# Antibody mutants against a DRBM domain-containing protein

The target is a DRBM domain-containing protein from Amanita muscaria.

Target sequence: MSTVGQPPISTAAPKVLLNNRCKGRANIEYETSKRGLDHQPTYTCAVQINGTTWGTGSGASKKDAENAAAAAAVKHGDERGAFNAF

Starting antibody Fv, with heavy (HC) and light (LC) chains each numbered sequentially: VH: QVHLVQSGSELKKPGASVKVSCKASGYRIRDHDAKWVRQAPGQGLEWMGWILRLFDQSAYAQGFTGRFVFSLDTSVDTAFLEISSLKTEDTGIYYCATRLTIPDPENPSRWVLKDVWGRGTLVTVSS VL: QSVLTQPPSASGTPGQSVNISCSGSSSIVANSAVYWYQQLPGTAPKLLIYRDNNRPSGVPDRFSGSKSDTSASLAISGLRSEDEADYYCATTDLPVRLGLFGGGTKLTVL

Backbone model:
Amino acid sequence: MSTVGQPPISTAAPKVLLNNRCKGRANIEYETSKRGLDHQPTYTCAVQINGTTWGTGSGASKKDAENAAAAAAVKHGDERGAFNAF
Amino acid sequence: QVHLVQSGSELKKPGASVKVSCKASGYRIRDHDAKWVRQAPGQGLEWMGWILRLFDQSAYAQGFTGRFVFSLDTSVDTAFLEISSLKTEDTGIYYCATRLTIPDPENPSRWVLKDVWGRGTLVTVSS
Amino acid sequence: QSVLTQPPSASGTPGQSVNISCSGSSSIVANSAVYWYQQLPGTAPKLLIYRDNNRPSGVPDRFSGSKSDTSASLAISGLRSEDEADYYCATTDLPVRLGLFGGGTKLTVL
Repeated sequence: MSTVGQPPISTAAPKVLLNNRCKGRANIEYETSKRGLDHQPTYTCAVQINGTTWGTGSGASKKDAENAAAAAAVKHGDERGAFNAF
Repeated sequence: QVHLVQSGSELKKPGASVKVSCKASGYRIRDHDAKWVRQAPGQGLEWMGWILRLFDQSAYAQGFTGRFVFSLDTSVDTAFLEISSLKTEDTGIYYCATRLTIPDPENPSRWVLKDVWGRGTLVTVSS
Repeated sequence: QSVLTQPPSASGTPGQSVNISCSGSSSIVANSAVYWYQQLPGTAPKLLIYRDNNRPSGVPDRFSGSKSDTSASLAISGLRSEDEADYYCATTDLPVRLGLFGGGTKLTVL
């Protein structure tokens, strides 16, 4: 299936894209935790929309993990048609 | 009005199975994650794990990865916990819970998180 | 693995303030969101504080949460007899991490 009519994910700000998919009508919360060695930490993030988990992601920084979680939420929501509720 | 209604107390012998139900009322269970918590008599709370609805996945805490199975039936808005090969140490109260984020009634420009818990189901396992 | 430690008991008199601590066996408190639950006798737990210092709708502002690098604290000001309950700290219940409860603190109001 083509992605015709959808912006490329690689250049978008994933958190802004997620908000736009929700039409600004949802509570979007990022919850992040850290693990691993202090000089090589891994951050893990879950993004919750109205209290429900929509995506998870990881990265070397809190920002990277949040962006990964948002991108995952956009992808997951698009694949399942879940944004039709907004 | 959002409620979780759990099935009634169970008395079982070791080796039997039990299936605890947790019916959502006032919302559709397909739209929210569900979690399970155990409390043994006189003891504290233990996370057992959760069902992540959008992922169609269950995650189990250590110690709950064998005989414990979470499931959903979205046609009747009900979550289930099944415990097989019951042991006397499985005796306890089993809670289901979910989470909502809603506008604050006192300050509608603000979102607040709300947990919803069932009343618990006592499972007693004795010979 | 990680352990959340709470004092087994705490006490105060009506009108006083009390703090209940929650410390981690590692950096878990610093590195994860902290939640607080109240459990009145014979009832299900009730969420008091989420993500360190936020109150759900209906929780009075005399309940507050805070944390440092090594510990979290639940403060209850203007203590009332109905505050007599068990209190649990918990870490985040992120889907990529397992949740963890502290052992609980029994608060007595004298």

All structures and changes in binding described here are computed predictions, not measurements.

## 1. LC Y35Q

LC Y35 packs against target E31 and hydrogen-bonds to it. How does glutamine compare?

The modelled interface deteriorates, so the starting design remains the incumbent. Q35 makes no lasting target contact, and LC A33 loses its packing on target E31, as does LC R51 its hydrogen bond to target Q48. Glutamine probably lacks the reach and broad surface of tyrosine.

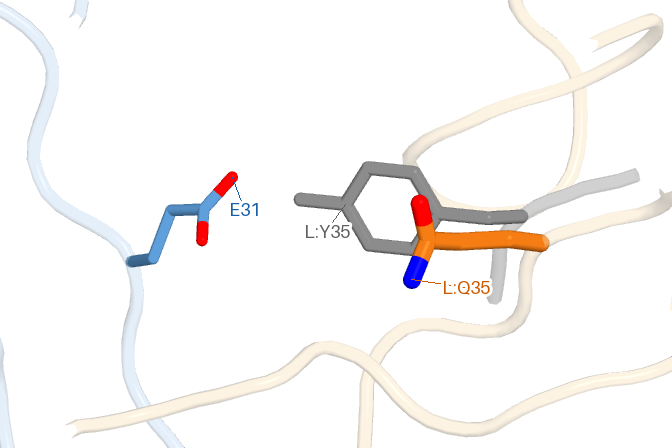
LC Y35Q beside target E31, with the old side chain gray, the new one orange and target residues blue. Here and below, any dashes link polar atoms that lie close in one sampled model; the description keeps to bonds found in a majority of the models.

## 2. HC R53N + HC F55D + LC R51N

HC R53 lies near like-charged target R80, and HC F55 packs on target W54, G55 and H76. LC R51 touches target E29, salt-bridges to E31 and hydrogen-bonds to Q48. What follows from changing all three?

The mutant is predicted to destabilize the complex severely and is dropped. No reliable binding pose emerges. Losing aromatic packing and a salt bridge could explain this, but the individual effects cannot be separated.

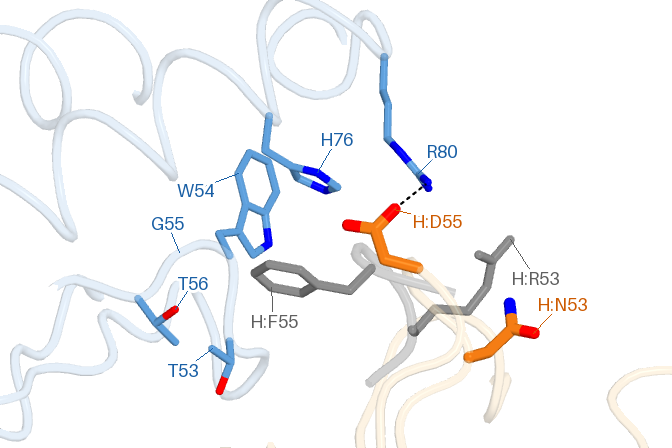
HC R53N + HC F55D near target W54, G55, H76 and R80.

## 3. HC L100M

HC L100 only grazes target N50. Does methionine make a difference?

It is predicted to be beneficial, and this mutant becomes the incumbent. M100 brushes target N50 and G51, contacts too faint to explain the gain.

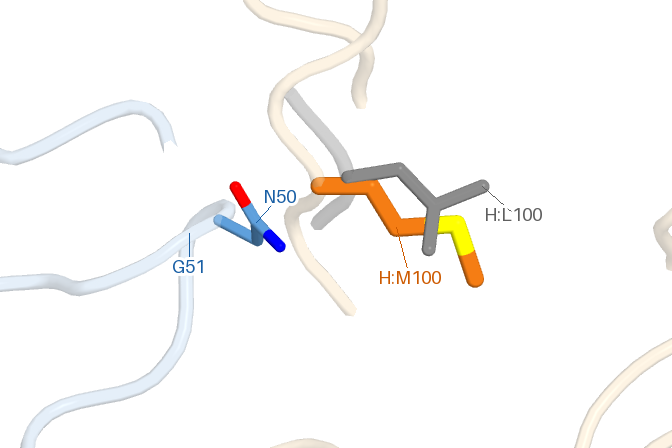
HC L100M beside target N50 and G51.

## 4. HC R53D

HC R53 holds its positive charge close to target R80. What does reversing that charge do?

The modelled interface improves greatly, and R53D is carried forward. D53 makes a backbone hydrogen bond to target R80, HC F55 now packs on that arginine, and HC L52 packs on target T52. The gain comes even though HC D33 loses its hydrogen bonds to target T53 and HC R30 now lies near target R80. Relief of repulsion at HC 53 is a likely cause; mutant 2 also removed this arginine, but its other mutations may have masked any benefit.

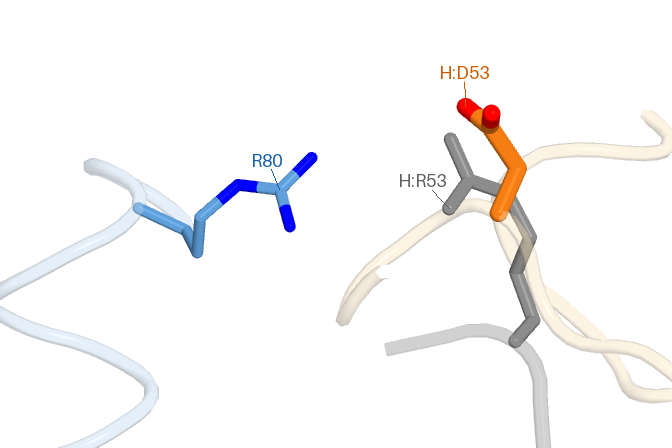
HC R53D beside target R80.

## 5. HC H32Y + HC L54V + LC R51I

HC H32 hydrogen-bonds to target T52, while HC L54 packs on target W54 and makes a backbone hydrogen bond to R80. LC R51 salt-bridges to target E29 and E31 and hydrogen-bonds to Q48. How does this trio of mutations fare?

It underperforms badly in silico, and the incumbent stays. The antibody cannot be placed on the target with confidence. As in mutant 2, LC R51 is lost, which suggests that its charge matters, though neither mutant isolates it.

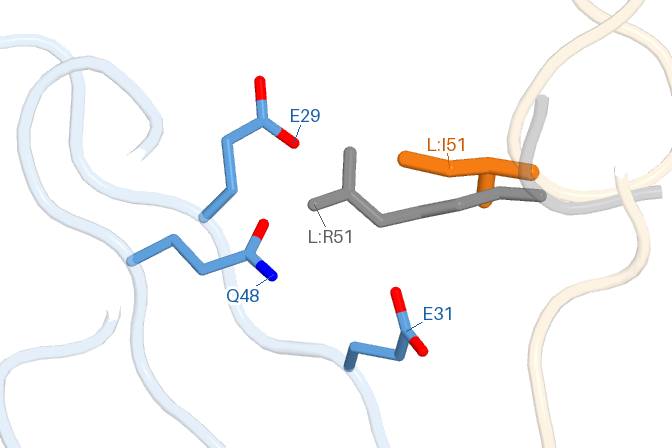
LC R51I, overlaid on the incumbent's pose, with target E29, E31 and Q48.

## 6. HC D33E

In the incumbent, HC D33 hardly reaches target T52. What happens with a longer acid?

The mutation is predicted to be neutral and is not kept. E33 packs on target T52 and hydrogen-bonds to the T53 backbone. Losses elsewhere may offset this: HC W111 leaves target R25, and LC R51 gives up its salt bridge to target E29.

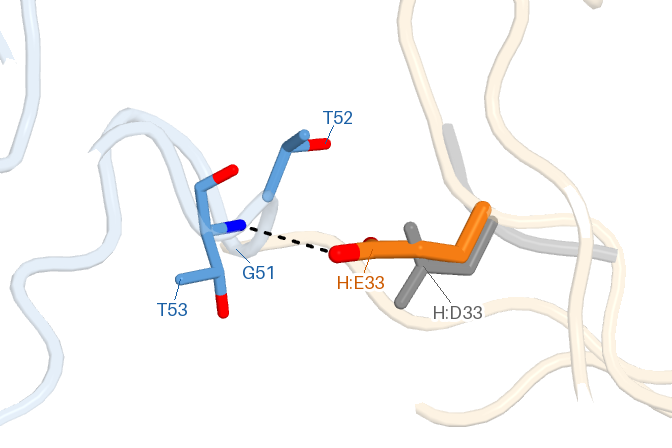
HC D33E beside target G51, T52 and T53.

## 7. LC S32N

LC S32 makes only glancing contact with target S33. How does a larger polar residue do?

It ties with the incumbent in silico and is set aside. N32 touches target S33 just as lightly, so the amide apparently finds no useful partner.

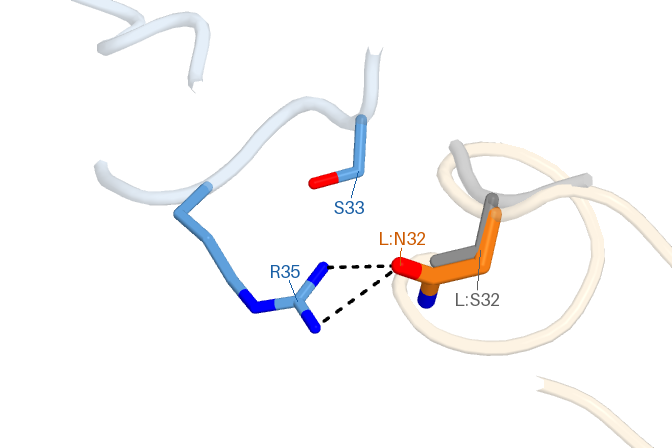
LC S32N near target S33 and R35.

## 8. HC D33E + HC T101I + LC P95E

HC D33 grazes target T52. HC T101 packs on target N27 and N50, sharing a backbone hydrogen bond with N50, and LC P95 rests on target T44 and T56. What is their joint replacement worth?

The combination is predicted to stabilize the complex, and all three mutations enter the incumbent. HC E33 packs on target T52 and bonds to the T53 backbone. HC I101 keeps threonine's contacts and adds target G51, while LC E95 salt-bridges to target R35. Since D33E alone was neutral, the gain probably needs at least one of the other two.

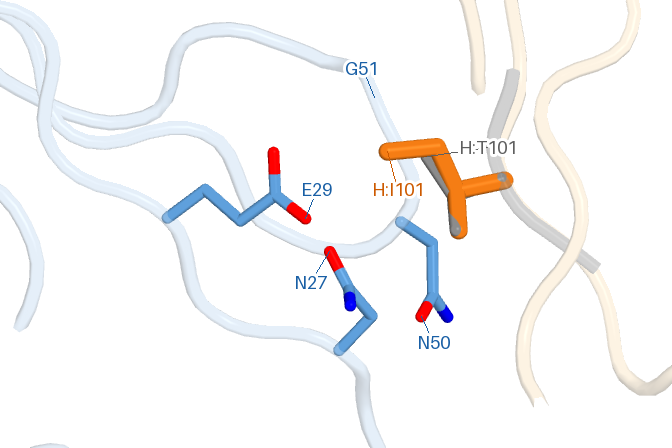
HC T101I among target N27, E29, N50 and G51.

## 9. LC E95R

LC E95 packs against target R35 and forms a salt bridge with it. What if its charge is reversed?

The modelled interface is essentially as good as before, and E95 stays. LC R95 packs on target R35 and T44 despite the neighboring like charge. The salt bridge therefore seems dispensable, perhaps because either long side chain can supply packing.

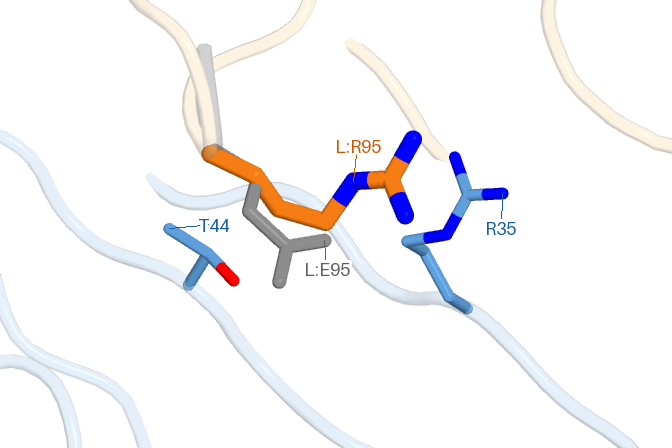
LC E95R beside target R35 and T44.

## 10. HC M100T

HC M100 lightly touches target N50 and G51. How does a short, branched side chain compare?

The two are about level by the score, and methionine is retained. T100 grazes target N50. HC H32 gains contacts with that asparagine while HC I101 loses its backbone bond to it, changes that may cancel. The contacts do not explain why methionine beats leucine yet only matches threonine.

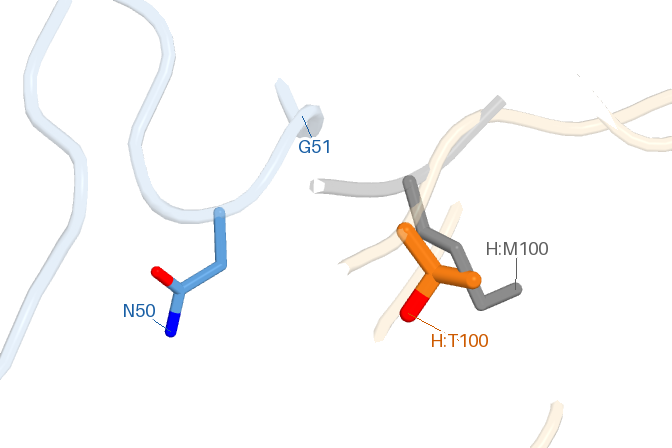
HC M100T beside target N50 and G51.

## 11. HC W111Y

HC W111 lies against the target loop of R25, A26 and N27. What does a smaller aromatic ring do here?

It is predicted to be neutral, leaving the incumbent unchanged. Y111 packs on target A26 and N27 and hydrogen-bonds to the A26 backbone, which may make up for the lost packing on R25.

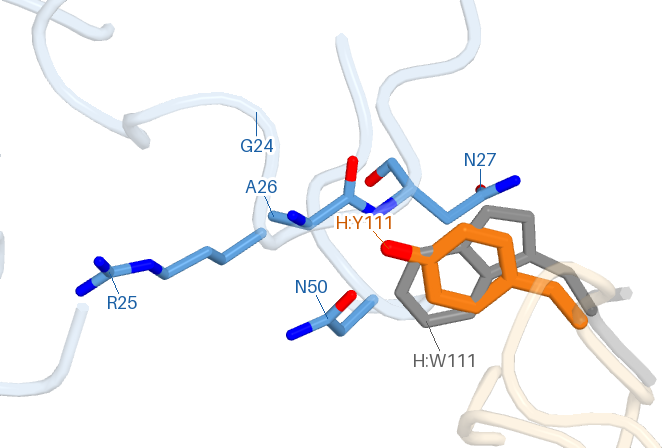
HC W111Y near target R25, A26 and N27.

## 12. HC I101F

HC I101 packs on target N27, N50 and G51, with a backbone hydrogen bond to N50. How does phenylalanine fare?

It performs about equally in silico, so isoleucine stays. F101 trades target G51 for E29 and keeps the other contacts. The site seems to accept either hydrophobic shape.

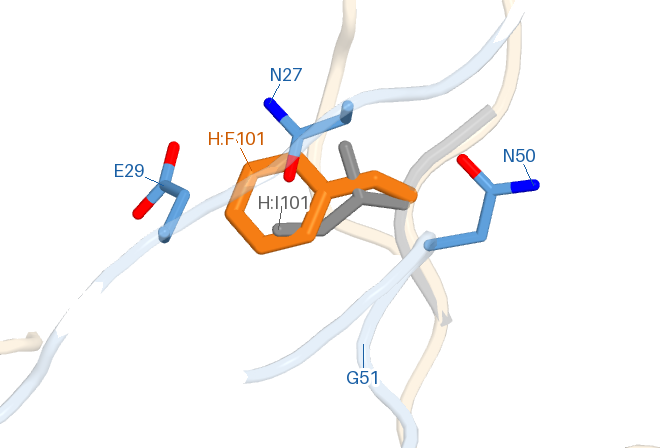
HC I101F among target N27, E29, N50 and G51.

## 13. HC R99M

HC R99 skims target N50 and G51. Does its charge matter?

Binding is predicted to be about the same, and the mutation is not adopted. M99 skims the same residues, and HC H32 gains packing on target N50. With no salt bridge to the target, the arginine presumably has little to lose.

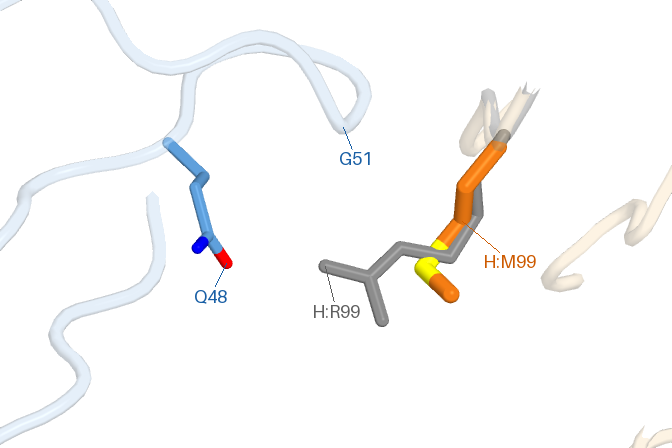
HC R99M near target Q48 and G51.

## 14. HC L52E + HC D56V + LC L94D

HC L52 packs on target T52, HC D56 is in faint contact with target R80, and LC L94 packs on target E31, T32 and T44. What is the effect of these three mutations?

Together they are predicted to be strongly deleterious, and the incumbent stands. HC E52 has no stable target contact, HC V56 still only grazes target R80, and LC D94 presses against like-charged target E31. HC E33 also loses target T52 and T53. Swapping two packing leucines for acids is a plausible cause, but no single mutation can be blamed.

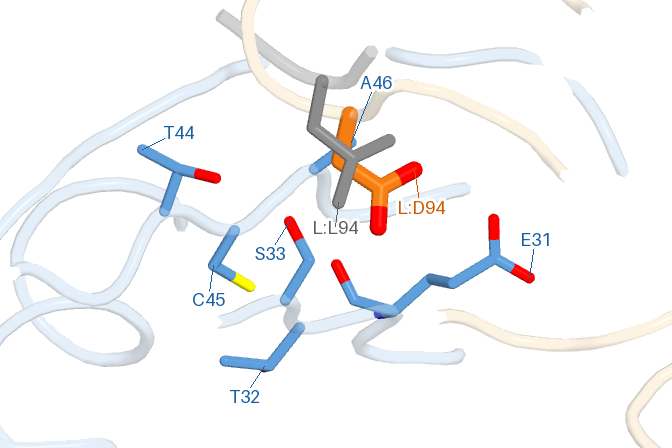
LC L94D near target E31, T32 and T44.

## 15. HC R30E

HC R30 sits near like-charged target R80. What does an acid do in its place?

The mutant is neither superior nor inferior by the score and is not kept. E30 forms no persistent target contact. Unlike HC 53, this position may be too peripheral for charge to count.

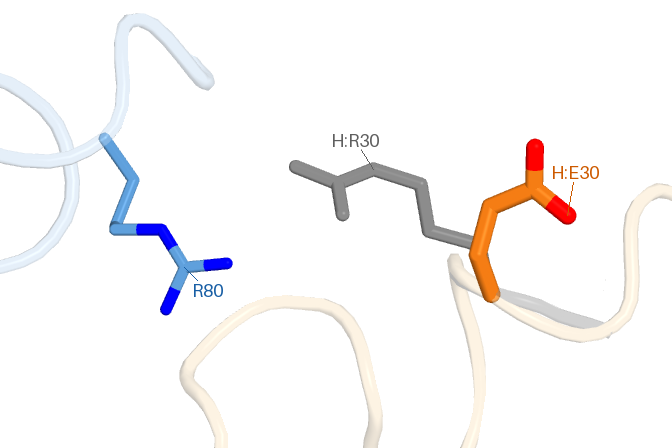
HC R30E near target R80.

## 16. LC S32A

LC S32 just brushes target S33. Does removing its hydroxyl matter?

The mutation is predicted to be neutral, and serine stays. A32 brushes target S33 too, and HC H32 gains packing on target N50. Taken with S32N, this suggests that the side chain contributes little.

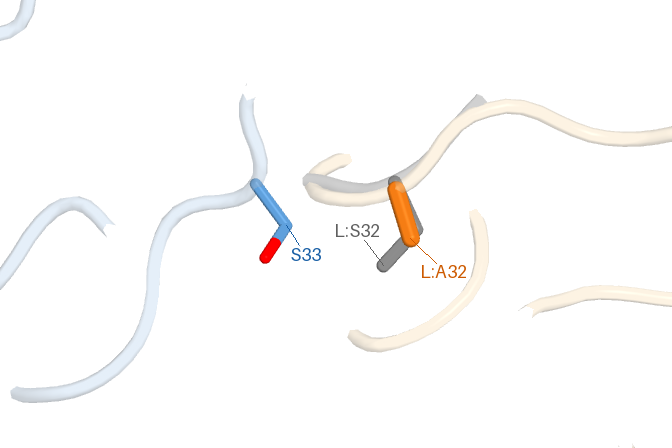
LC S32A beside target S33.

## What this target wants from a binder

The best design is mutant 8, which carries HC D33E + HC R53D + HC L100M + HC T101I + LC P95E. It far outperforms the starting design in silico, and its interface is predicted with confidence.

Final sequence: VH: QVHLVQSGSELKKPGASVKVSCKASGYRIRDHEAKWVRQAPGQGLEWMGWILDLFDQSAYAQGFTGRFVFSLDTSVDTAFLEISSLKTEDTGIYYCATRMIIPDPENPSRWVLKDVWGRGTLVTVSS VL: QSVLTQPPSASGTPGQSVNISCSGSSSIVANSAVYWYQQLPGTAPKLLIYRDNNRPSGVPDRFSGSKSDTSASLAISGLRSEDEADYYCATTDLEVRLGLFGGGTKLTVL

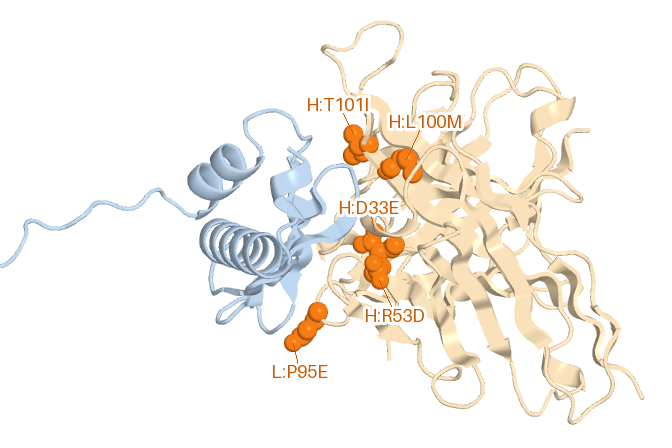
The whole final complex, with the target pale blue, the binder pale orange and side chains that differ from the start as orange spheres.

The predictions most clearly favor aspartate over arginine at HC 53, next to target R80, and tyrosine over glutamine at LC 35, against target E31. They also favor keeping LC R51 opposite target E29 and E31, hydrophobic HC L54 and F55 on target W54, and the leucines at HC 52 and LC 94, although these were changed only in combinations.

HC D31, H32 and E33 supply hydrogen bonds to target T52 and T53. Along the target loops, either isoleucine or phenylalanine serves at HC 101, and either tryptophan or tyrosine at HC 111. Methionine is preferred to leucine at HC 100, with threonine comparable. HC 30, HC 99, LC 32 and LC 95 tolerate the substitutions tried.

The predictions argue against a positive charge at HC 53, against acids in place of hydrophobic packing residues, and against removing several established contacts at once.